Target, 3-isopropylmalate dehydratase from Verrucomicrobiota: MSKVITGPVYVVKDNIDTDQIIPAQYLNLIPTVKEEYDKLGSYALCGLPDSLYSERYVEDGEMDSKYPIVVGGRNFGCGSSREHAPIAMGAAECQLVLAESFARIFFRNCVATGELYPCESLNRLCDILKTGDIVSVDLDSLTVTVEATGKTYSIGPLGDVRSVIDEGGLFNFARKNNMINS

Starting minibinder: DEEEAIERLARAIASAFDDADSDDEDLQEFIIDLIREMKPESRRHQLDLLRRWKEQGLFPGFGLLDEVLRRLQ

Computed backbone of the complex, before any changes:
Amino acid sequence: MSKVITGPVYVVKDNIDTDQIIPAQYLNLIPTVKEEYDKLGSYALCGLPDSLYSERYVEDGEMDSKYPIVVGGRNFGCGSSREHAPIAMGAAECQLVLAESFARIFFRNCVATGELYPCESLNRLCDILKTGDIVSVDLDSLTVTVEATGKTYSIGPLGDVRSVIDEGGLFNFARKNNMINS
Amino acid sequence: DEEEAIERLARAIASAFDDADSDDEDLQEFIIDLIREMKPESRRHQLDLLRRWKEQGLFPGFGLLDEVLRRLQ
Repeated sequence: MSKVITGPVYVVKDNIDTDQIIPAQYLNLIPTVKEEYDKLGSYALCGLPDSLYSERYVEDGEMDSKYPIVVGGRNFGCGSSREHAPIAMGAAECQLVLAESFARIFFRNCVATGELYPCESLNRLCDILKTGDIVSVDLDSLTVTVEATGKTYSIGPLGDVRSVIDEGGLFNFARKNNMINS
Repeated sequence: DEEEAIERLARAIASAFDDADSDDEDLQEFIIDLIREMKPESRRHQLDLLRRWKEQGLFPGFGLLDEVLRRLQ
């Protein structure tokens, strides 16, 4: 698998909180149970207000999103700590989030669970891109390329946490390195 | 190559806890569960490395990790 993620983006703005990502009523779903993990995916970002976001991230009746890439503004994942937030997004087949900044708690939960890459964008891409735009995100060259125009934008490096997310989070990293019994 | 994996994991844990705002009890339990699940040799090596790096000041933002290490004494 290449280190390039290509697909249409779903665009949100600032201060997307964990209630918007996965409402508290769904936190009783158990991520290690396949059917419940899939249900979490079907609810990813369902807390977004319809008045501001008329297109749903996951369509009614679907278990995953057609958008492997979410684009946000400042402070993505704010609010209370919820490992279910990156889990729900990952279950919906989100592969990465491009945001100007992340709440530290959301970033930490992405590293712990390995469900998606929390990539800091150096530009305010949520004001440049529209939902449905196709981009390619190269995690090695640290670039976002807009397919229609060829324009490129830079993202920040993940540094020491990149390899942990690559291997599926802290437990999977430890398991793959024989530090935990399989 | 176990030493390299232990070092990489230590860096990821330390990086995830990069400042003092680290009273996330769920994430504390997650890290504690991770280290408790390790094979005895790996657990000992992991804890020794994290404690040594904290004592040497290599990762000064060890707020949440301080609590994890205290609980795993």

The site combines a helix bearing R104, R108 and V111, a hydrophobic surface around V164, L170, F171 and F173, and a loop running from N178 to N181. The binder has 73 residues, so higher numbers always belong to the target. All structures and binding effects here are computed, not measured, and may be mistaken. Each mutant is built on and compared with the template, the best design so far.

## Mutant 1

What follows from L34R in the binder's second helix and S42H in its third?

Prediction: The mutant is expected to be a much weaker binder, with no reliable pose. In the template, L34 rests against L170 and F171, and S42 against M179. A charged arginine probably suits that greasy surface poorly, though the bulkier histidine may contribute.

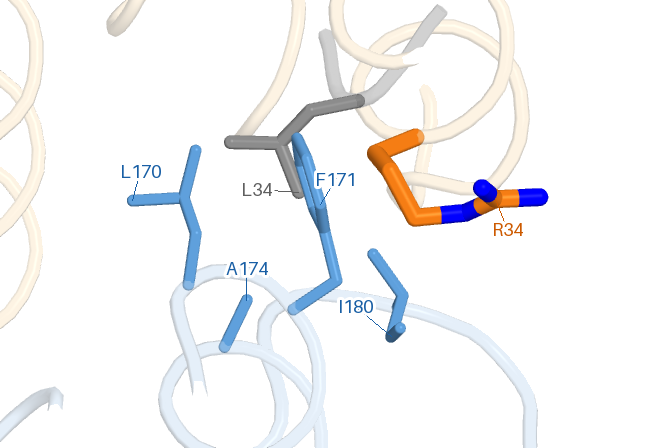
L34R near target L170, F171, A174 and I180, with the old side chain gray, the new one orange and the target's residues blue. Throughout, dashed lines are the polar contacts of just the one model drawn; the description keeps to bonds found in a majority of the models.

## Mutant 2

How do M38W and K39F, in the loop after helix 2, affect binding?

Prediction: Predicted binding is greatly reduced, and the placement becomes uncertain. M38 normally touches M179, while K39 hydrogen-bonds to the backbones of N178 and M179. Two large aromatics may disturb this close fit between loops.

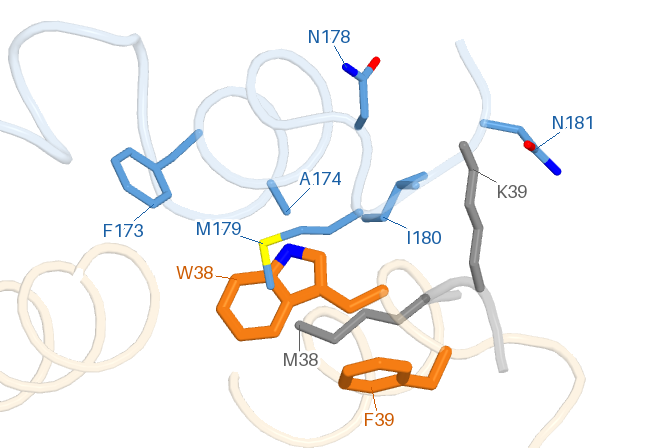
M38W and K39F laid onto the earlier pose, near target N178, M179, I180 and N181.

## Mutant 3

What happens with D19A, in the loop after helix 1, and D33R in helix 2?

Prediction: The pair is predicted to destabilize the complex. D19 forms salt bridges with R104 and R108, whereas alanine only grazes R104. R33 gains packing against F171, and binder D24 leaves S81 to pair with R108, but these apparently cannot replace an acid serving both arginines.

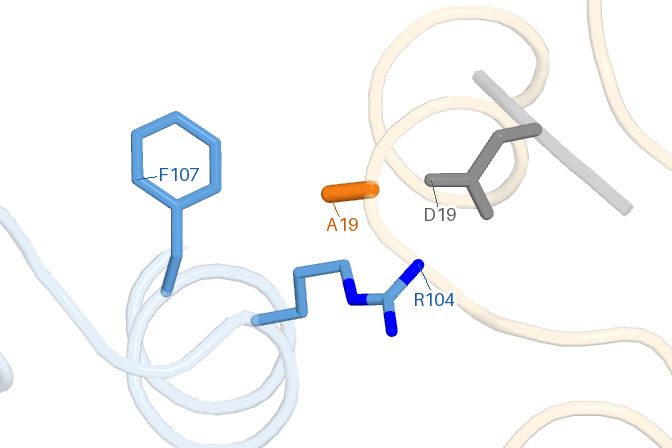
D19A near target R104 and F107, with the old binder laid onto the new pose.

## Mutant 4

What is the effect of R11P in helix 1 together with D33A?

Prediction: These changes are predicted to be highly damaging. Position 11 loses its contact with D160, and the D19 bridge to R108 disappears. Position 33 merely brushes F171 either way. Proline, lacking a backbone NH, plausibly distorts helix 1.

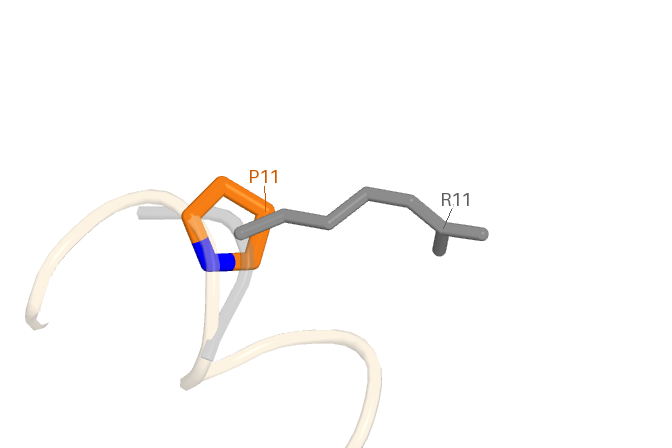
R11P with the old binder laid onto the new pose, and no target residue close enough to draw.

## Mutant 5

How does helix 1 respond to L9E and A16L?

Prediction: A weaker binder is expected. L16 keeps the backbone hydrogen bond to R108 and adds packing against R108 and V111. E9 retains leucine's partners, F173 and M179, and also reaches L170 and A174. Contacts multiply, but burying a carboxylate among nonpolar groups probably costs more than they return.

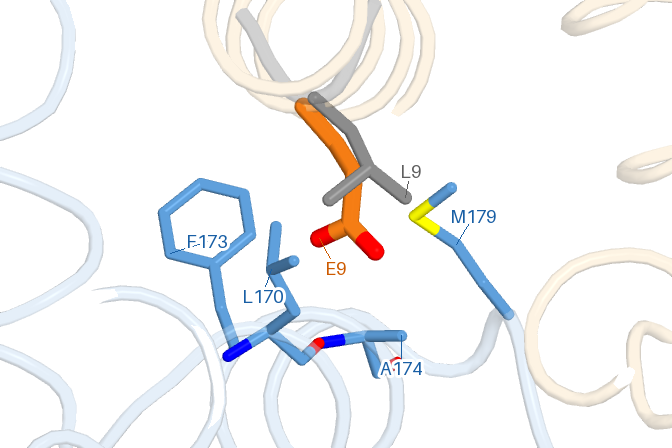
L9E among target L170, F173, A174 and M179.

## Mutant 6

What do A5T in helix 1 and I31M in helix 2 do?

Prediction: They are predicted to destabilize the complex severely, leaving no dependable pose. A5 lies against N177, and I31 hardly reaches L170. Such modest contacts do not explain so large an effect.

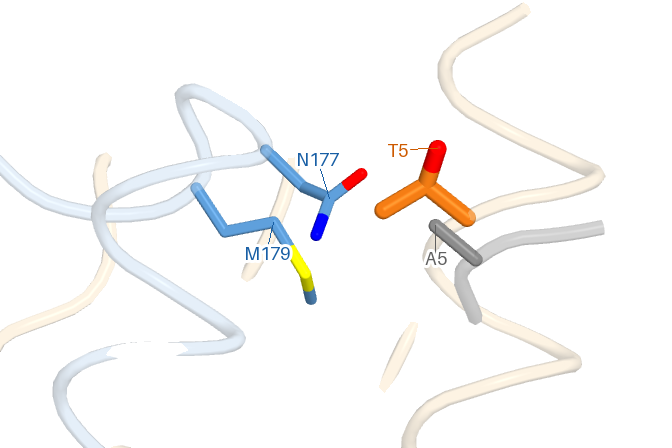
A5T beside target N177 and M179.

## Mutant 7

How does A5G fare alongside E37R, at the end of helix 2?

Prediction: Predicted binding is reduced. G5 only skims F173, N177 and M179, where alanine sat against N177. R37 keeps glutamate's contact with F171 but loses I180. Glycine may also loosen helix 1, though the two changes cannot be separated here.

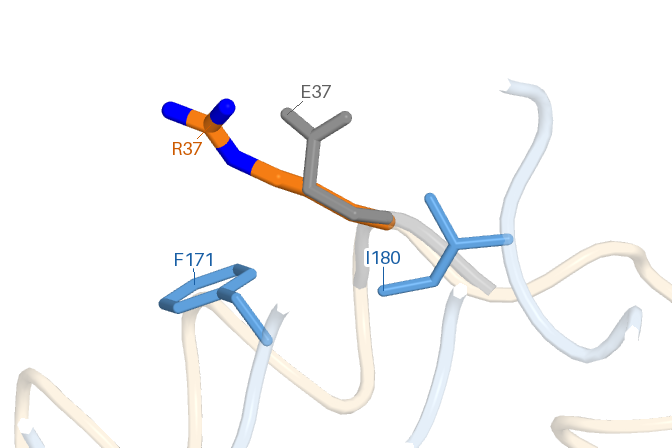
E37R beside target F171 and I180.

## Mutant 8

What comes of D21P, in the loop after helix 1, with F30L in helix 2?

Prediction: The combination is predicted to be advantageous, and this mutant becomes the template. L30 touches only F171, whereas phenylalanine also reached A112 and L170. P21 brushes R108, where aspartate had no lasting contact.

Nearby, binder A20 settles against R108, the S15 backbone bonds to R104, and A5 meets F173. The hydrogen bonds from A16 to R108 and D24 to S81 are lost. A stiffer loop or a smaller side chain may let the binder reseat, but neither change is tested alone.

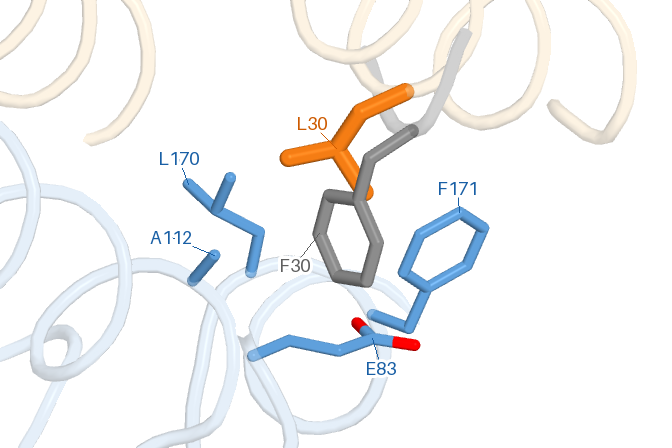
F30L near target E83, A112, L170 and F171.

## Mutant 9

What does E37R do on this template, paired with S42A?

Prediction: Both changes are predicted to be tolerated, with binding about unchanged, so the template stays. R37 preserves contact with F171 and I180 despite approaching the like-charged R175. A42 touches M179 as serine did, and binder D33 gains contact with F171. Position 37 may therefore contribute more through its long aliphatic stem than its charge.

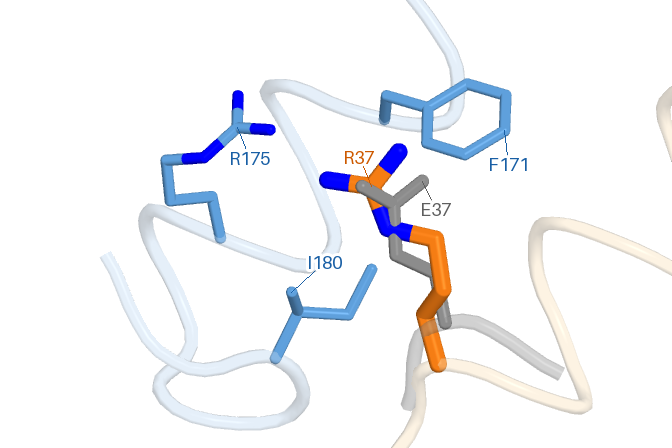
E37R near target F171, R175 and I180.

## Mutant 10

What happens when E37L accompanies K39D?

Prediction: This is expected to be a far weaker binder. L37 no longer holds F171 or I180. D39 scarcely reaches N178, giving up lysine's hydrogen bonds to N178 and M179 and its packing against N181. Binder L30 picks up A112, but the grip on the target's loop seems to have failed.

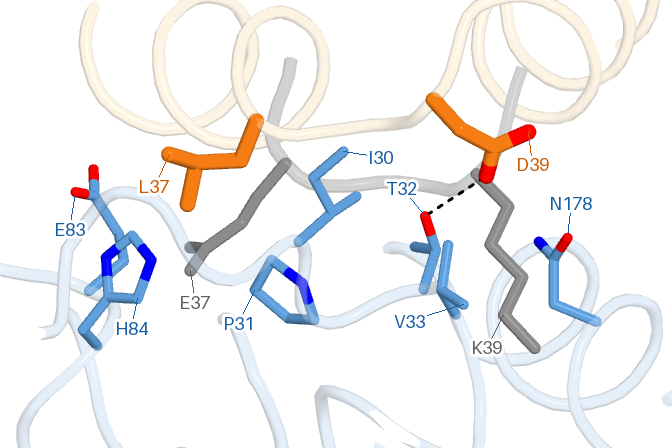
E37L and K39D with the old binder laid onto the new pose, near target residues including P31, E83, H84 and N178.

## Mutant 11

How do L9F and A16V in helix 1 compare with the template?

Prediction: Predicted binding falls sharply. F9 keeps leucine's partners, F173 and M179. V16 still touches V111, but now presses against R108 and moves its backbone hydrogen bond there from R104. Although binder D24 gains a bridge to R108, A5 loses F173, A12 loses V164 and S15 loses R104. The added bulk may lever helix 1 out of position.

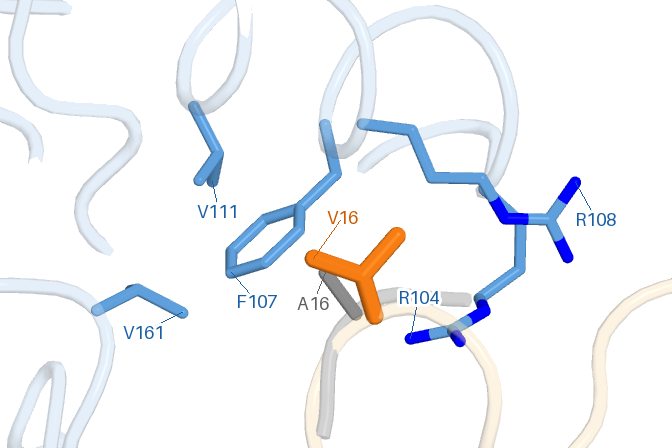
A16V among target R104, F107, R108, V111 and V161.

## Mutant 12

What is the result of L30F and L34D in helix 2?

Prediction: The pair is predicted to be very damaging, and no credible pose emerges. Both leucines touch F171 in the template, and L34 also covers L170. Since the starting design accommodates F30, the likelier cause is aspartate's charge on this hydrophobic patch.

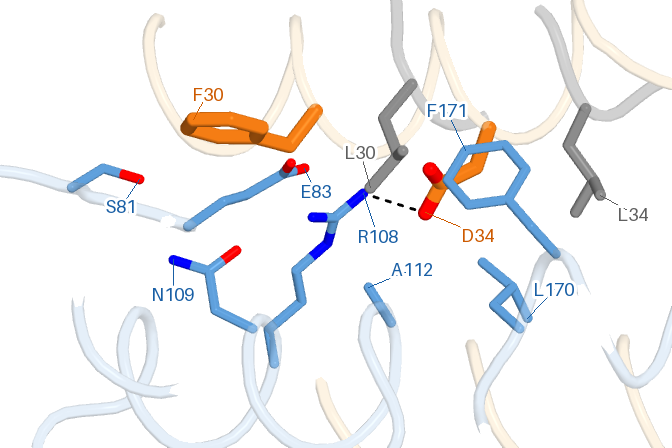
L30F and L34D near target R108, A112, L170 and F171.

## Mutant 13

What do I6Y and A12M bring to helix 1?

Prediction: They are predicted to destabilize the complex greatly. Y6 touches M179 as isoleucine did. M12 keeps V164 but trades V161 for E167, L170 and F173. Binder R8 gains a bridge to E167 and S15 shifts from R104 to D160, while R11 loses D160 and A5 loses F173. This suggests that methionine displaces the helix from a spot sized for alanine.

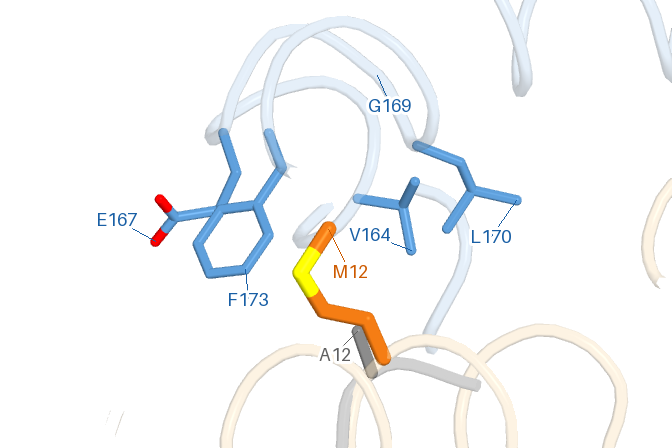
A12M near target V164, E167, L170 and F173, with the old binder laid onto the new pose.

## Mutant 14

How do I6F and S15A, both in helix 1, affect the complex?

Prediction: The mutant is expected to be a much stronger binder and becomes the template. F6 keeps the contact with M179, and A15 the backbone bond to R104. A16 regains its bond to R108, while A5 loses F173, A12 loses V161 and A20 loses R108. These contacts alone do not explain the gain. Alanine's helix preference and better packing by phenylalanine are both possible reasons.

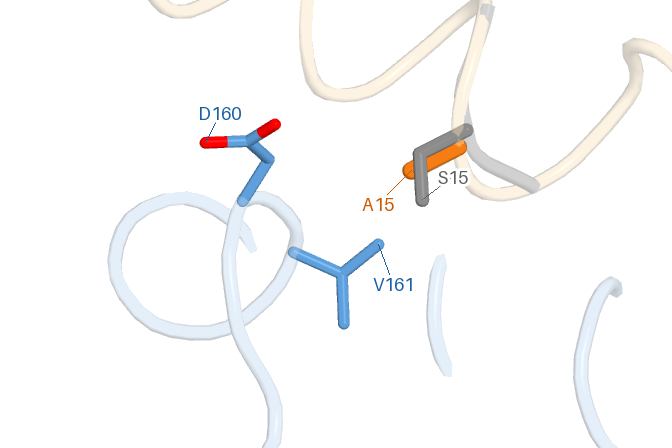
S15A beside target D160 and V161.

## Mutant 15

What follows from L34Y and E37I in helix 2?

Prediction: Predicted binding is heavily reduced, with no trustworthy placement. In the template, L34 covers L170 and F171, and E37 lies against F171 and I180. Tyrosine may be too large and isoleucine too short. Every replacement of L34 accompanies a lost pose, though always with a second change.

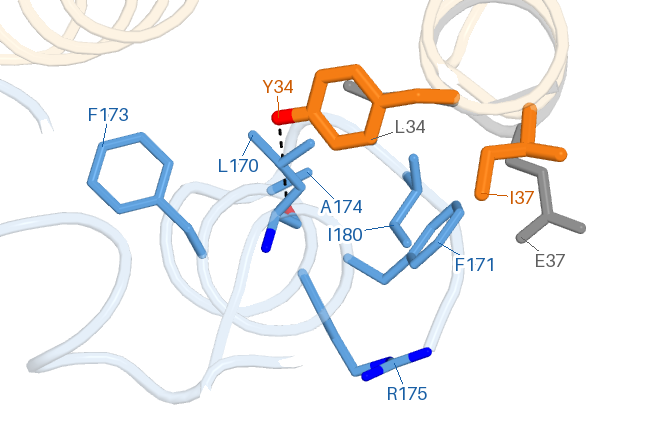
L34Y and E37I near target L170, F171, R175 and I180.

## What the target wants

The best design is mutant 14, which carries I6F, S15A, D21P and F30L. It has a confidently modelled interface and is expected to bind far more strongly than the starting design.

Final sequence: DEEEAFERLARAIAAAFDDAPSDDEDLQELIIDLIREMKPESRRHQLDLLRRWKEQGLFPGFGLLDEVLRRLQ

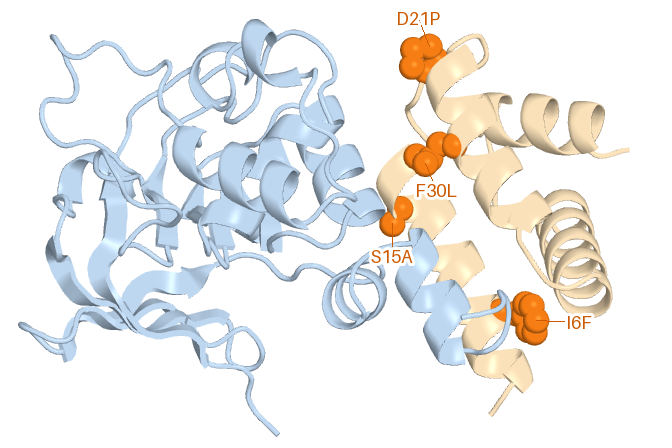
The final complex, with the target pale blue, the binder pale orange and side chains that differ from the start as orange spheres.

Because the changes come in pairs, preferences at single positions are inferences. On the hydrophobic surface, the predictions favor leucine at binder position 9 against F173 and M179, and at 30 and 34 against F171, with phenylalanine at 6 beside M179. Helix 1 does best with alanine at 5, 12, 15 and 16, which probably lets its backbone approach R104 and R108.

At the edges, they favor an acid at 19 for those two arginines, and M38 and K39 against the target's N178 to N181 loop. Position 37 accepts glutamate or arginine, and 42 a small side chain. The predictions argue against charge at 9 or 34, extra bulk at 9, 12, 16 or 34, aromatics at 38 and 39, and proline or glycine within helix 1.